The target was a UBC core domain-containing protein.

Target sequence: MTLGSSGSSVVVPRNFRLLEELEKGEKGIGDGTVSYGMDDGDDIYMRSWTGTIIGPYNTVHEGRIYQLKLFCDKDYPEKPPSVRFHSRINMTCVNHETGVVESKKFGLLANWQRRFTMEDILTQLKKEMAASHNRKLVQPPEGTHY

Starting minibinder: MDEREEFERLIDELWDDFDRVLERLERVRRERRRSMSREERREEAREIRELMRELMKFIREGERYFSQ

Folding the sequences together gives this model.
Amino acid sequence: MTLGSSGSSVVVPRNFRLLEELEKGEKGIGDGTVSYGMDDGDDIYMRSWTGTIIGPYNTVHEGRIYQLKLFCDKDYPEKPPSVRFHSRINMTCVNHETGVVESKKFGLLANWQRRFTMEDILTQLKKEMAASHNRKLVQPPEGTHY
Amino acid sequence: MDEREEFERLIDELWDDFDRVLERLERVRRERRRSMSREERREEAREIRELMRELMKFIREGERYFSQ
């Protein structure tokens, strides 16, 4: 994913940054275990997005497909998107009742920088599924949703 | 100011101007919403994104030129 400018150079505005992210998602990301796409083709501000994570090997999440919602408000990328799981999941950074990824418990959101992307969020969430504190947690039934 | 710095400053100004254009477009699109089908609105939004893609291509080409 193309990152925004650093230092004193040209800063890519929100809508063009989101357009770059849209193109990256359309081409496909890495090995395909994370992906995302824009929800509303009518929305020229590209606010609502759906992400997908395939549960990593050697975890209780293996073989499950997780759907997430990301919302990029007008202050994105200066502020992070809000992120919530639609598929139920037991992870330490995810609110059990709502599916919201709690920023205080997820480092990328807690220490957000404008250069971080939706791909980074999904990739890091996948990594967190494999972390020792998450990888063996008892999970809700597969296919259940918030 | 050299050519690279002038290019970068002009791009900053272009970004700001285009953002204002998008705000005006959204206002017009909101006013026309009842008179347009959902599919027509989606097609219009797609066309706007295509124009943005073409603009980004030109800007990236200029950036490559000045990075030599």
């Amino acid at each position: 994913m193309t990152l925004g400018s650093s230092g004193s150079s040209v800063v890519v505005p929100r809508n063009f940054r989101l357009l770059e992210e849209l193109e990256k998602g359309e081409k496909g990301i890495g090995d395909g275990t994370v992906s995302y796409g824009m929800d509303d083709g009518d929305d020229i501000y590209m606010r609502s997005w759906t992400g997908t994570i395939i549960g990593p090997y050697n975890t209780v999440h293996e073989g499950r497909i997780y759907q997430l919602k990301l919302f990029c408000d007008k202050d994105y990328p200066e502020k992070p998107p809000s992120v919530r799981f639609h598929s139920r999941i037991n992870m330490t950074c995810v609110n059990h009742e709502t599916g919201v990824v709690e920023s205080k418990k997820f480092g990328l959101l807690a220490n957000w920088q404008r250069r971080f992307t939706m791909e980074d969020i999904l990739t890091q969430l996948k990594k967190e599924m494999a972390a020792s504190h998450n990888r063996k947690l008892v999970q809700p039934p597969e296919g259940t949703h918030y | 100011m050299d050519e690279r710095e002038e290019f970068e400053r002009l791009i900053d100004e272009l970004w700001d101007d285009f953002d204002r254009v998008l705000e005006r477009l959204e206002r017009v699109r909101r006013e026309r919403r009842r008179s347009m089908s959902r599919e027509e609105r989606r097609e219009e939004a797609r066309e706007i994104r295509e124009l943005m893609r073409e603009l980004m291509k030109f800007i990236r080409e200029g950036e490559r030129y000045f990075s030599q």

All structures and binding effects described here were computed rather than measured.

Per the model, Ile11Val with Trp15Gln probably lowered affinity relative to the starting design, which remained the reference. Val11 still lay against target Val10. Gln15 kept the tryptophan's contacts with target Pro13 and Phe16 but not Val10, and binder Arg29 lost its salt bridge to target Asp42. Either loss may have contributed.

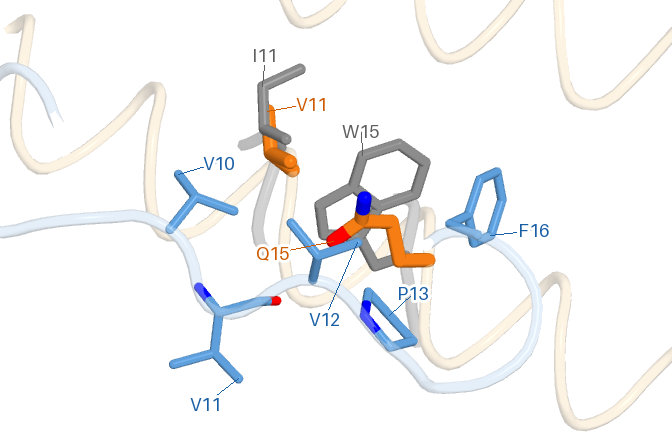
Trp15Gln and Ile11Val beside target Val10, Pro13 and Phe16, with old side chains gray, new ones orange and target residues blue. Dashes in these pictures mark polar contacts in a single prediction; a bond that most other predictions lack is treated as absent in the text.

With Leu22Ser and Arg53Lys, the binder was predicted to hold the target less firmly. Leu22 had rested on target Asn15, whereas the small serine only grazed target Ile44 and Tyr45. Lys53 still met target Leu19 and Glu23 but lacked the arginine's salt bridge to Glu23, so keeping the charge did not guarantee keeping the pairing.

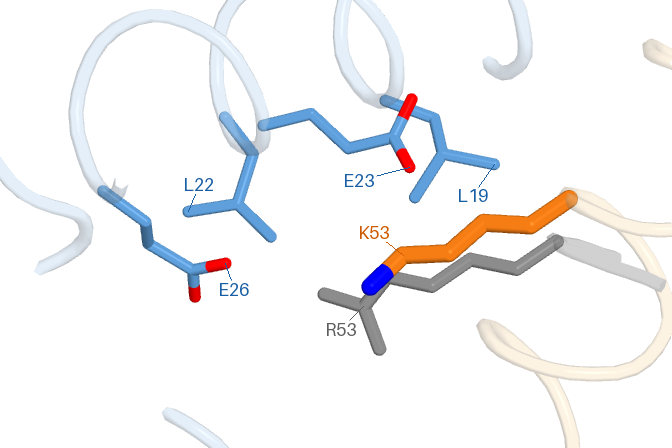
Arg53Lys beside target Leu19 and Glu23.

Following Glu8Trp and Leu22Val, modelled binding was weaker. Trp8 added target Gly7 to an existing contact with target Val10, but binder Ile11 came off that valine. Val22 only brushed target Asn15, where leucine had packed, suggesting that a shorter side chain filled this space poorly.

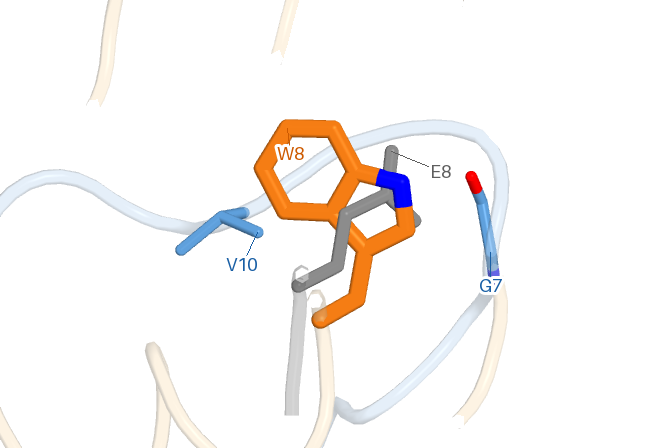
Glu8Trp near target Gly7 and Val10.

In the prediction, Phe18Tyr, Glu23Ala, Arg33Ile and Arg41Leu made the binder far less sticky. Tyr18 stayed on target Phe16, and binder positions 23 and 33 had hardly been involved. The clearest change was at target Asp42, which lost salt bridges to both Arg41 and Arg29 of the binder, plausibly leaving its charge poorly compensated.

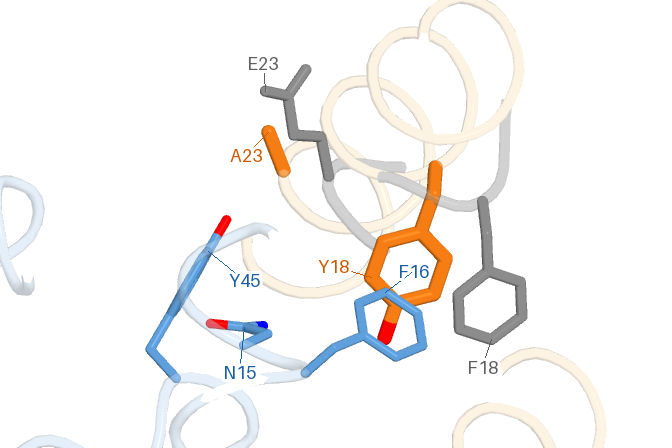
Phe18Tyr and Glu23Ala with target Asn15, Phe16 and Tyr45.

Once Leu22Phe, Arg41Leu, Arg42Tyr and Met52Leu were made, predicted recognition deteriorated sharply. The variant removed two arginines facing target Asp42 and altered two residues touching target Asn15. It could not be placed reliably on the target, so its contacts offered no explanation.

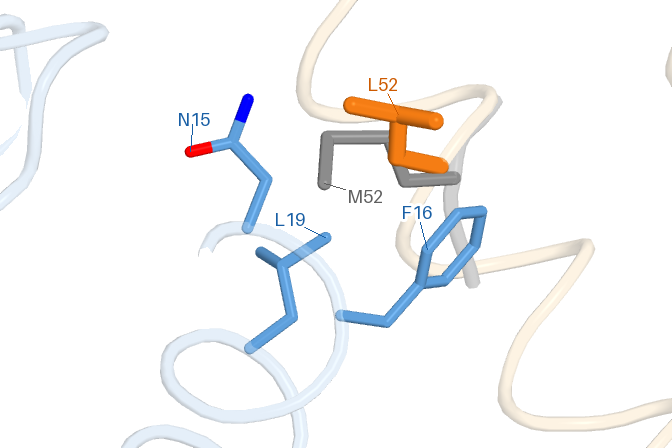
Met52Leu with target Asn15, Phe16 and Leu19.

In silico, the variant carrying Ile48Val, Met52Gln, Leu55Ile and Met56Leu improved in affinity over the reference. Met52 had lain across target Asn15, Phe16 and Leu19. Glutamine kept the Phe16 contact and hydrogen-bonded to the target backbone at Asn15, a job its amide suits. Ile55 and Leu56 maintained the hydrophobic cover on target Phe16, Val48 remained peripheral, and binder Leu22 settled onto target Ile44 and Tyr45. The new bond may have helped, though no mutation was tested alone. All four were carried into the new reference.

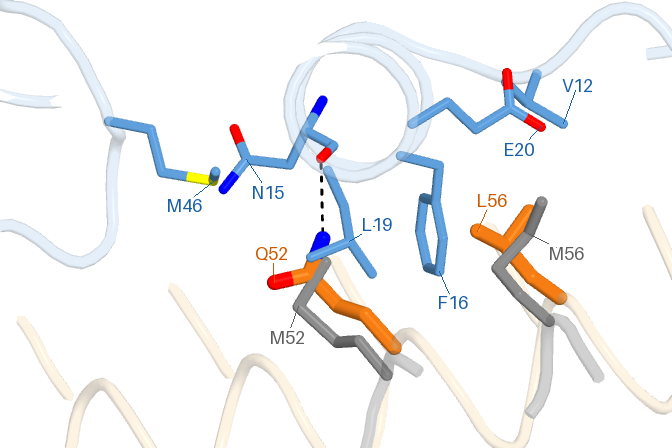
Met52Gln and Met56Leu beside target Asn15, Phe16, Leu19 and Glu20.

According to the model, Phe18Leu, Leu22Thr, Arg49Asn and Glu63Gln probably cut affinity steeply. Leu18 and Thr22 kept their predecessors' partners, and Gln63 still bonded to the backbone of target Val10. The short Asn49, however, lost the arginine's hydrogen bond to the backbone of target Gly41. The binder also shifted, and its Gln52 let go of the target backbone.

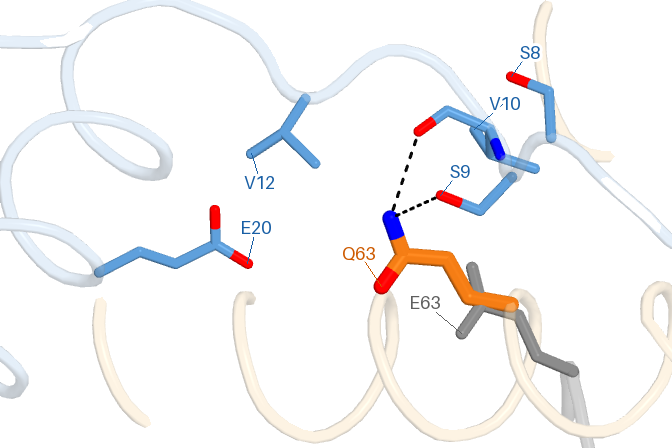
Glu63Gln near target Ser9, Val10 and Glu20.

With Trp15Tyr and Ala45Val, the binder's computed grip loosened. Tyr15 retained target Pro13 and Phe16 while trading Met1 and Val12 for Val10, and Val45 reached target Ile44 as well as Asp42. But the binder moved, separating its Arg49 from target Leu19 and Gly41, which may have outweighed the added packing.

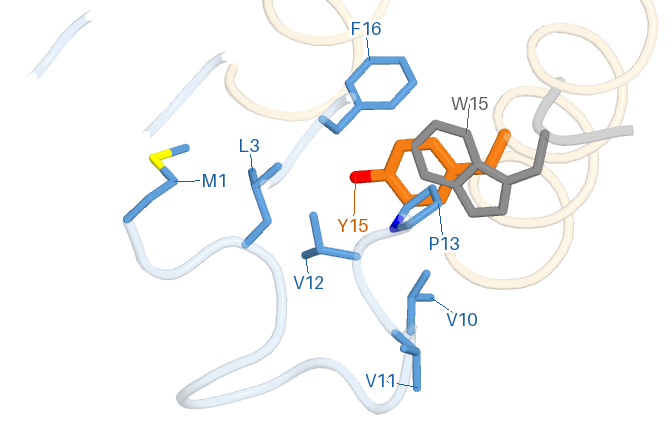
Trp15Tyr among target Met1, Val10, Val12, Pro13 and Phe16.

After Arg49Asn and Arg60Glu, the binder was expected to bind much more weakly. Arg60 had formed a salt bridge with target Glu20 and a hydrogen bond to the backbone of target Val10. Glutamate made neither, and its negative charge was plausibly repelled by Glu20. In the shifted complex, Asn49 touched target Leu19 but no longer bonded to target Gly41.

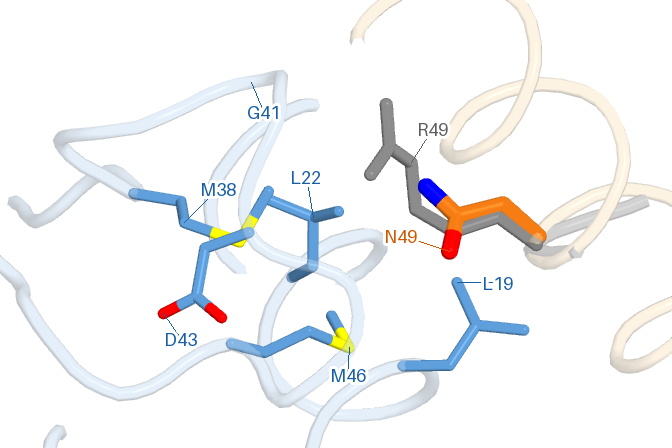
Arg49Asn beside target Leu19 and Gly41.

As modelled, Trp15Asn and Glu63Arg rendered the binder stickier. The new asparagine kept contact with target Pro13 and Phe16 and added a hydrogen bond to target Asn15. Arg63 left target Ser9 and Val10 for a salt bridge with target Glu20. The binder repositioned, bringing its Phe7 onto target Val10 and its Ile11 onto target Pro13. Better polar pairing at either site could explain the gain, and both mutations joined the reference.

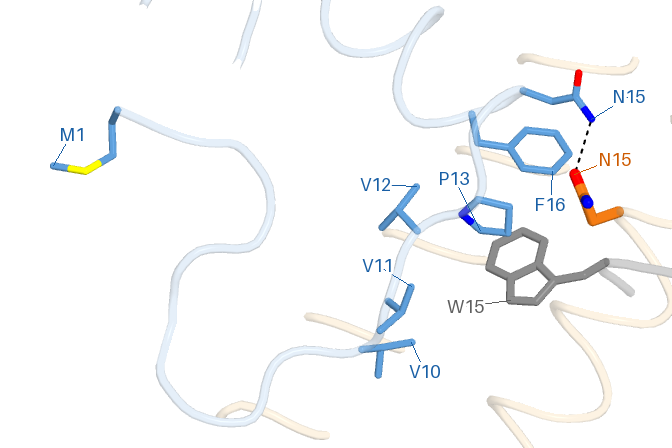
Trp15Asn with target Pro13, Asn15 and Phe16.

When Gln52Leu and Leu56Met were introduced, predicted recognition worsened. Both positions kept their neighbours, including target Phe16 and Leu19, but leucine's side chain could not hydrogen-bond to the backbone of target Asn15. That supported a role for the glutamine's amide, although binder Arg60 also lost its salt bridge to target Glu20.

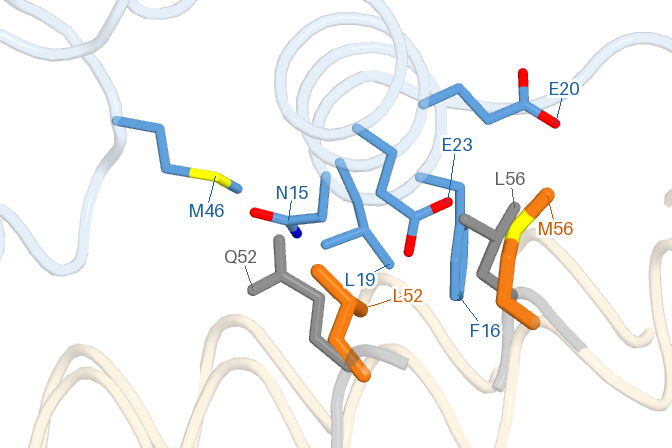
Gln52Leu and Leu56Met near target Asn15, Phe16, Leu19 and Glu20.

In silico, the Arg32Asn and Ser67Asp variant's affinity was about level with the reference. Position 32 made no lasting target contact in either form. Asp67 picked up target Ser9, a loop contact that apparently added little. Neither mutation was kept.

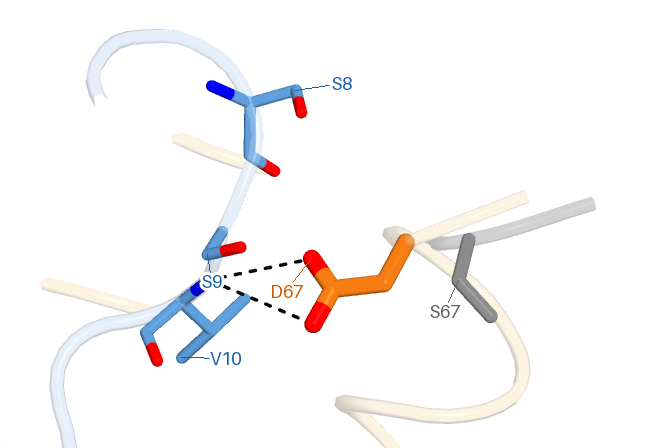
Ser67Asp beside target Ser8, Ser9 and Val10.

Per the model, Phe18Trp with Leu22Trp probably reduced affinity greatly. Phe18 had sat against target Asn15 and Phe16, and Leu22 against target Ile44 and Tyr45. Two tryptophans may have been too bulky there, but no dependable arrangement of the complex emerged to confirm it.

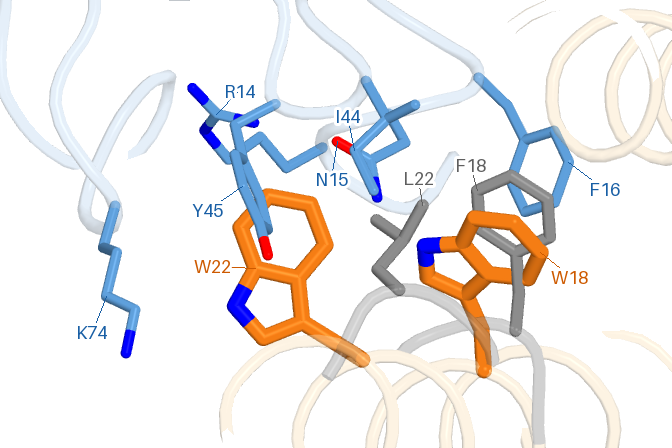
Leu22Trp and Phe18Trp with target Asn15, Phe16, Ile44 and Tyr45.

With Arg4Val, Ile11Met, Glu26Leu and Leu56Phe, the modelled binder held on far less firmly. Val4 lost a hydrogen bond to the backbone of target Ser8, Met11 stayed on target Pro13, and Leu26 traded target Tyr45 for Ile44. Phe56 kept target Phe16 but left Leu19 and Glu20 for Pro13. The binder shifted and its Asn15 and Phe18 came off target Phe16, perhaps because the new ring crowded that area.

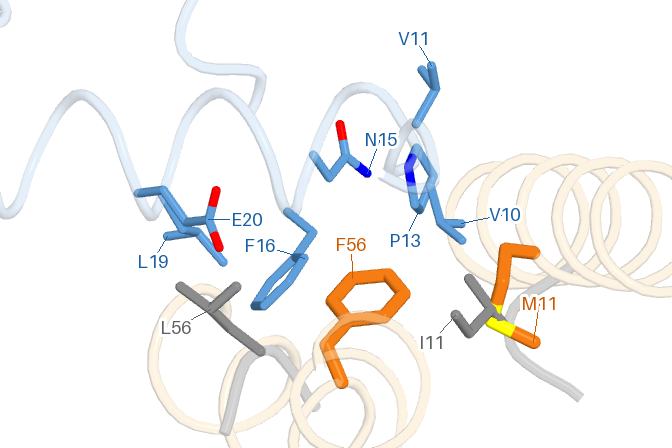
Leu56Phe and Ile11Met among target Pro13, Phe16, Leu19 and Glu20.

Following Asn15Tyr, Glu26Leu, Ile55Phe and Ile59Met, predicted binding was much weaker. Tyr15 preserved the packing but not the hydrogen bond to target Asn15, and Leu26 again swapped target Tyr45 for Ile44. Phe55 remained on target Phe16 while Met59 lost it. Extra bulk around that ring may have spoiled the fit.

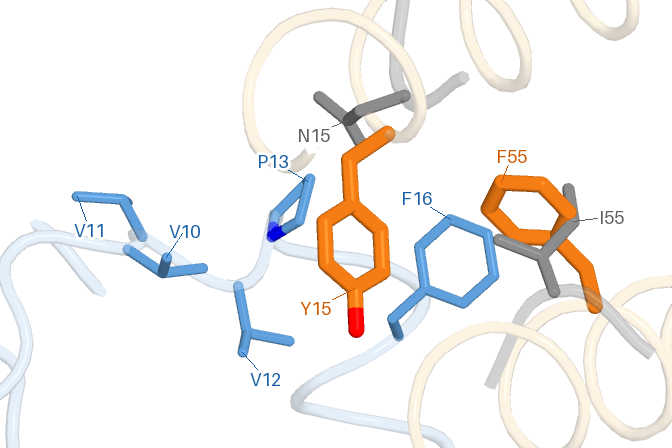
Asn15Tyr and Ile55Phe near target Pro13 and Phe16, with the old binder laid onto the new pose.

In the calculation, Arg4Glu, Arg29Lys, Arg42Leu and Arg49Glu left the binder about as sticky as before. Hydrogen bonds to the target backbone at Ser8 and Asp42 disappeared, as did a salt bridge to target Asp40, and Glu49 only skimmed target Leu19. New packing may have compensated, with Glu4 on target Val10 and Leu42 on target Gly41 and Asp42. The reference stayed unchanged.

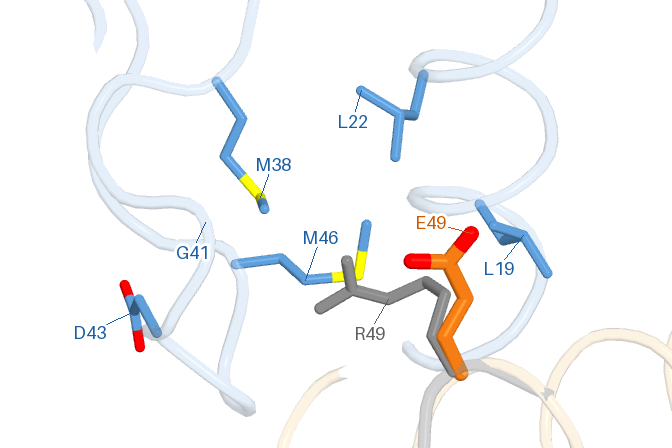
Arg49Glu near target Leu19, Gly41 and Asp43.

Once Arg4Lys and Ser67Asp were made, predicted recognition continued essentially unaltered. Lysine preserved the arginine's hydrogen bond to the backbone of target Ser8 and also touched target Val10, while Asp67 merely grazed the same loop. These mutations were not carried forward.

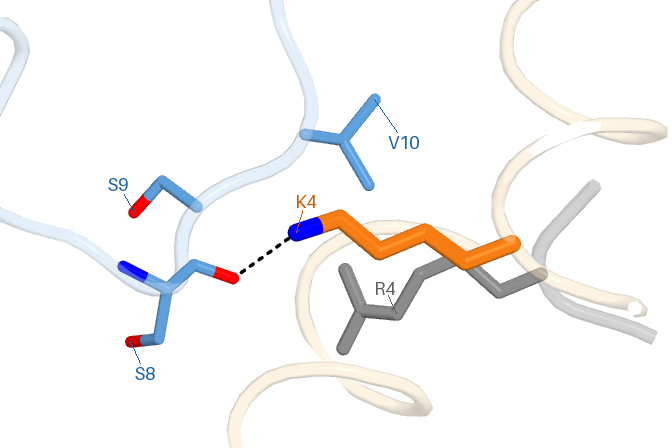
Arg4Lys beside target Ser8, Ser9 and Val10.

In silico, the variant with Glu8Met, Glu26Val, Ala45Gln and Gln52Phe declined in affinity relative to the reference. Met8 gained packing against target Val10 and Val11, and Gln45 hydrogen-bonded to target Asp42. Those gains apparently fell short of the losses: Val26 left target Tyr45 for Ile44, and Phe52 gave up both target Leu19 and the backbone bond at target Asn15.

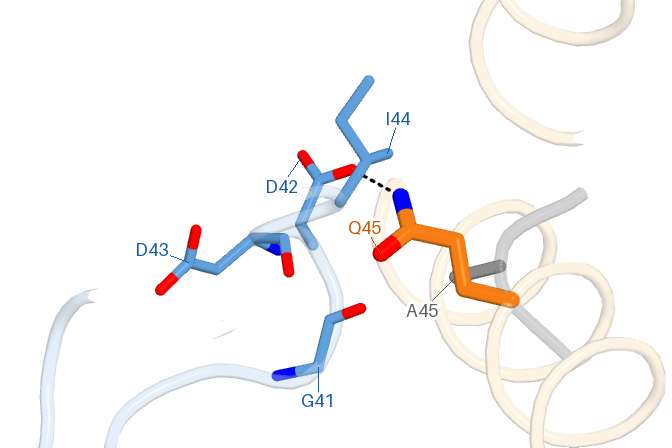
Ala45Gln with target Asp42 and Ile44.

By the model's estimate, Ile11Trp and Arg49Ser probably lowered affinity drastically. Ile11 had rested on target Pro13 and Arg49 on target Leu19, but the variant's placement was too uncertain to read new contacts. Since an earlier variant had tolerated glutamate at position 49, the large tryptophan was a reasonable, though unproven, suspect.

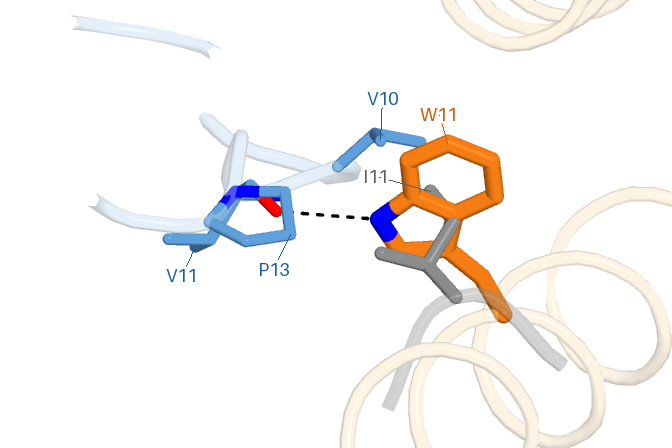
Ile11Trp near target Val10, Val11 and Pro13.

The best design overall combined Trp15Asn, Ile48Val, Met52Gln, Leu55Ile, Met56Leu and Glu63Arg. It was predicted to bind far better than the start, with a confidently modelled interface.

Final sequence: MDEREEFERLIDELNDDFDRVLERLERVRRERRRSMSREERREEAREVRELQREILKFIREGRRYFSQ

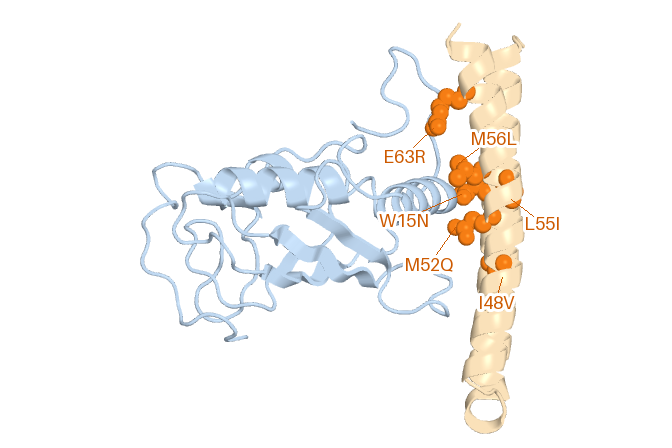
The final complex, with the target pale blue, the binder pale orange and side chains that differ from the start as orange spheres.

For this target, the predictions favored a hydrophobic centre of moderate bulk, with binder Phe18, Ile55, Leu56 and Ile59 surrounding target Phe16. On the flanks, binder Phe7 and Ile11 covered target Val10 and Pro13, while binder Leu22 and Glu26 met target Tyr45. Beside the centre, they favored amides at binder positions 15 and 52, which could touch target Phe16 while hydrogen-bonding to target Asn15.

The target's acidic edges suited positive side chains: binder Arg53, Arg60 and Arg63 at target Glu20 and Glu23, and binder Arg41 at target Asp42. Binder positions 4, 29, 32 and 67 looked more forgiving. The changes to avoid were new or larger aromatics at binder positions 11, 18, 22, 52, 55 and 56, a smaller residue at 22, a hydrophobic one at 26 or 41, and an acid at 60. Each was tested alongside other mutations, so these were predicted tendencies rather than isolated effects.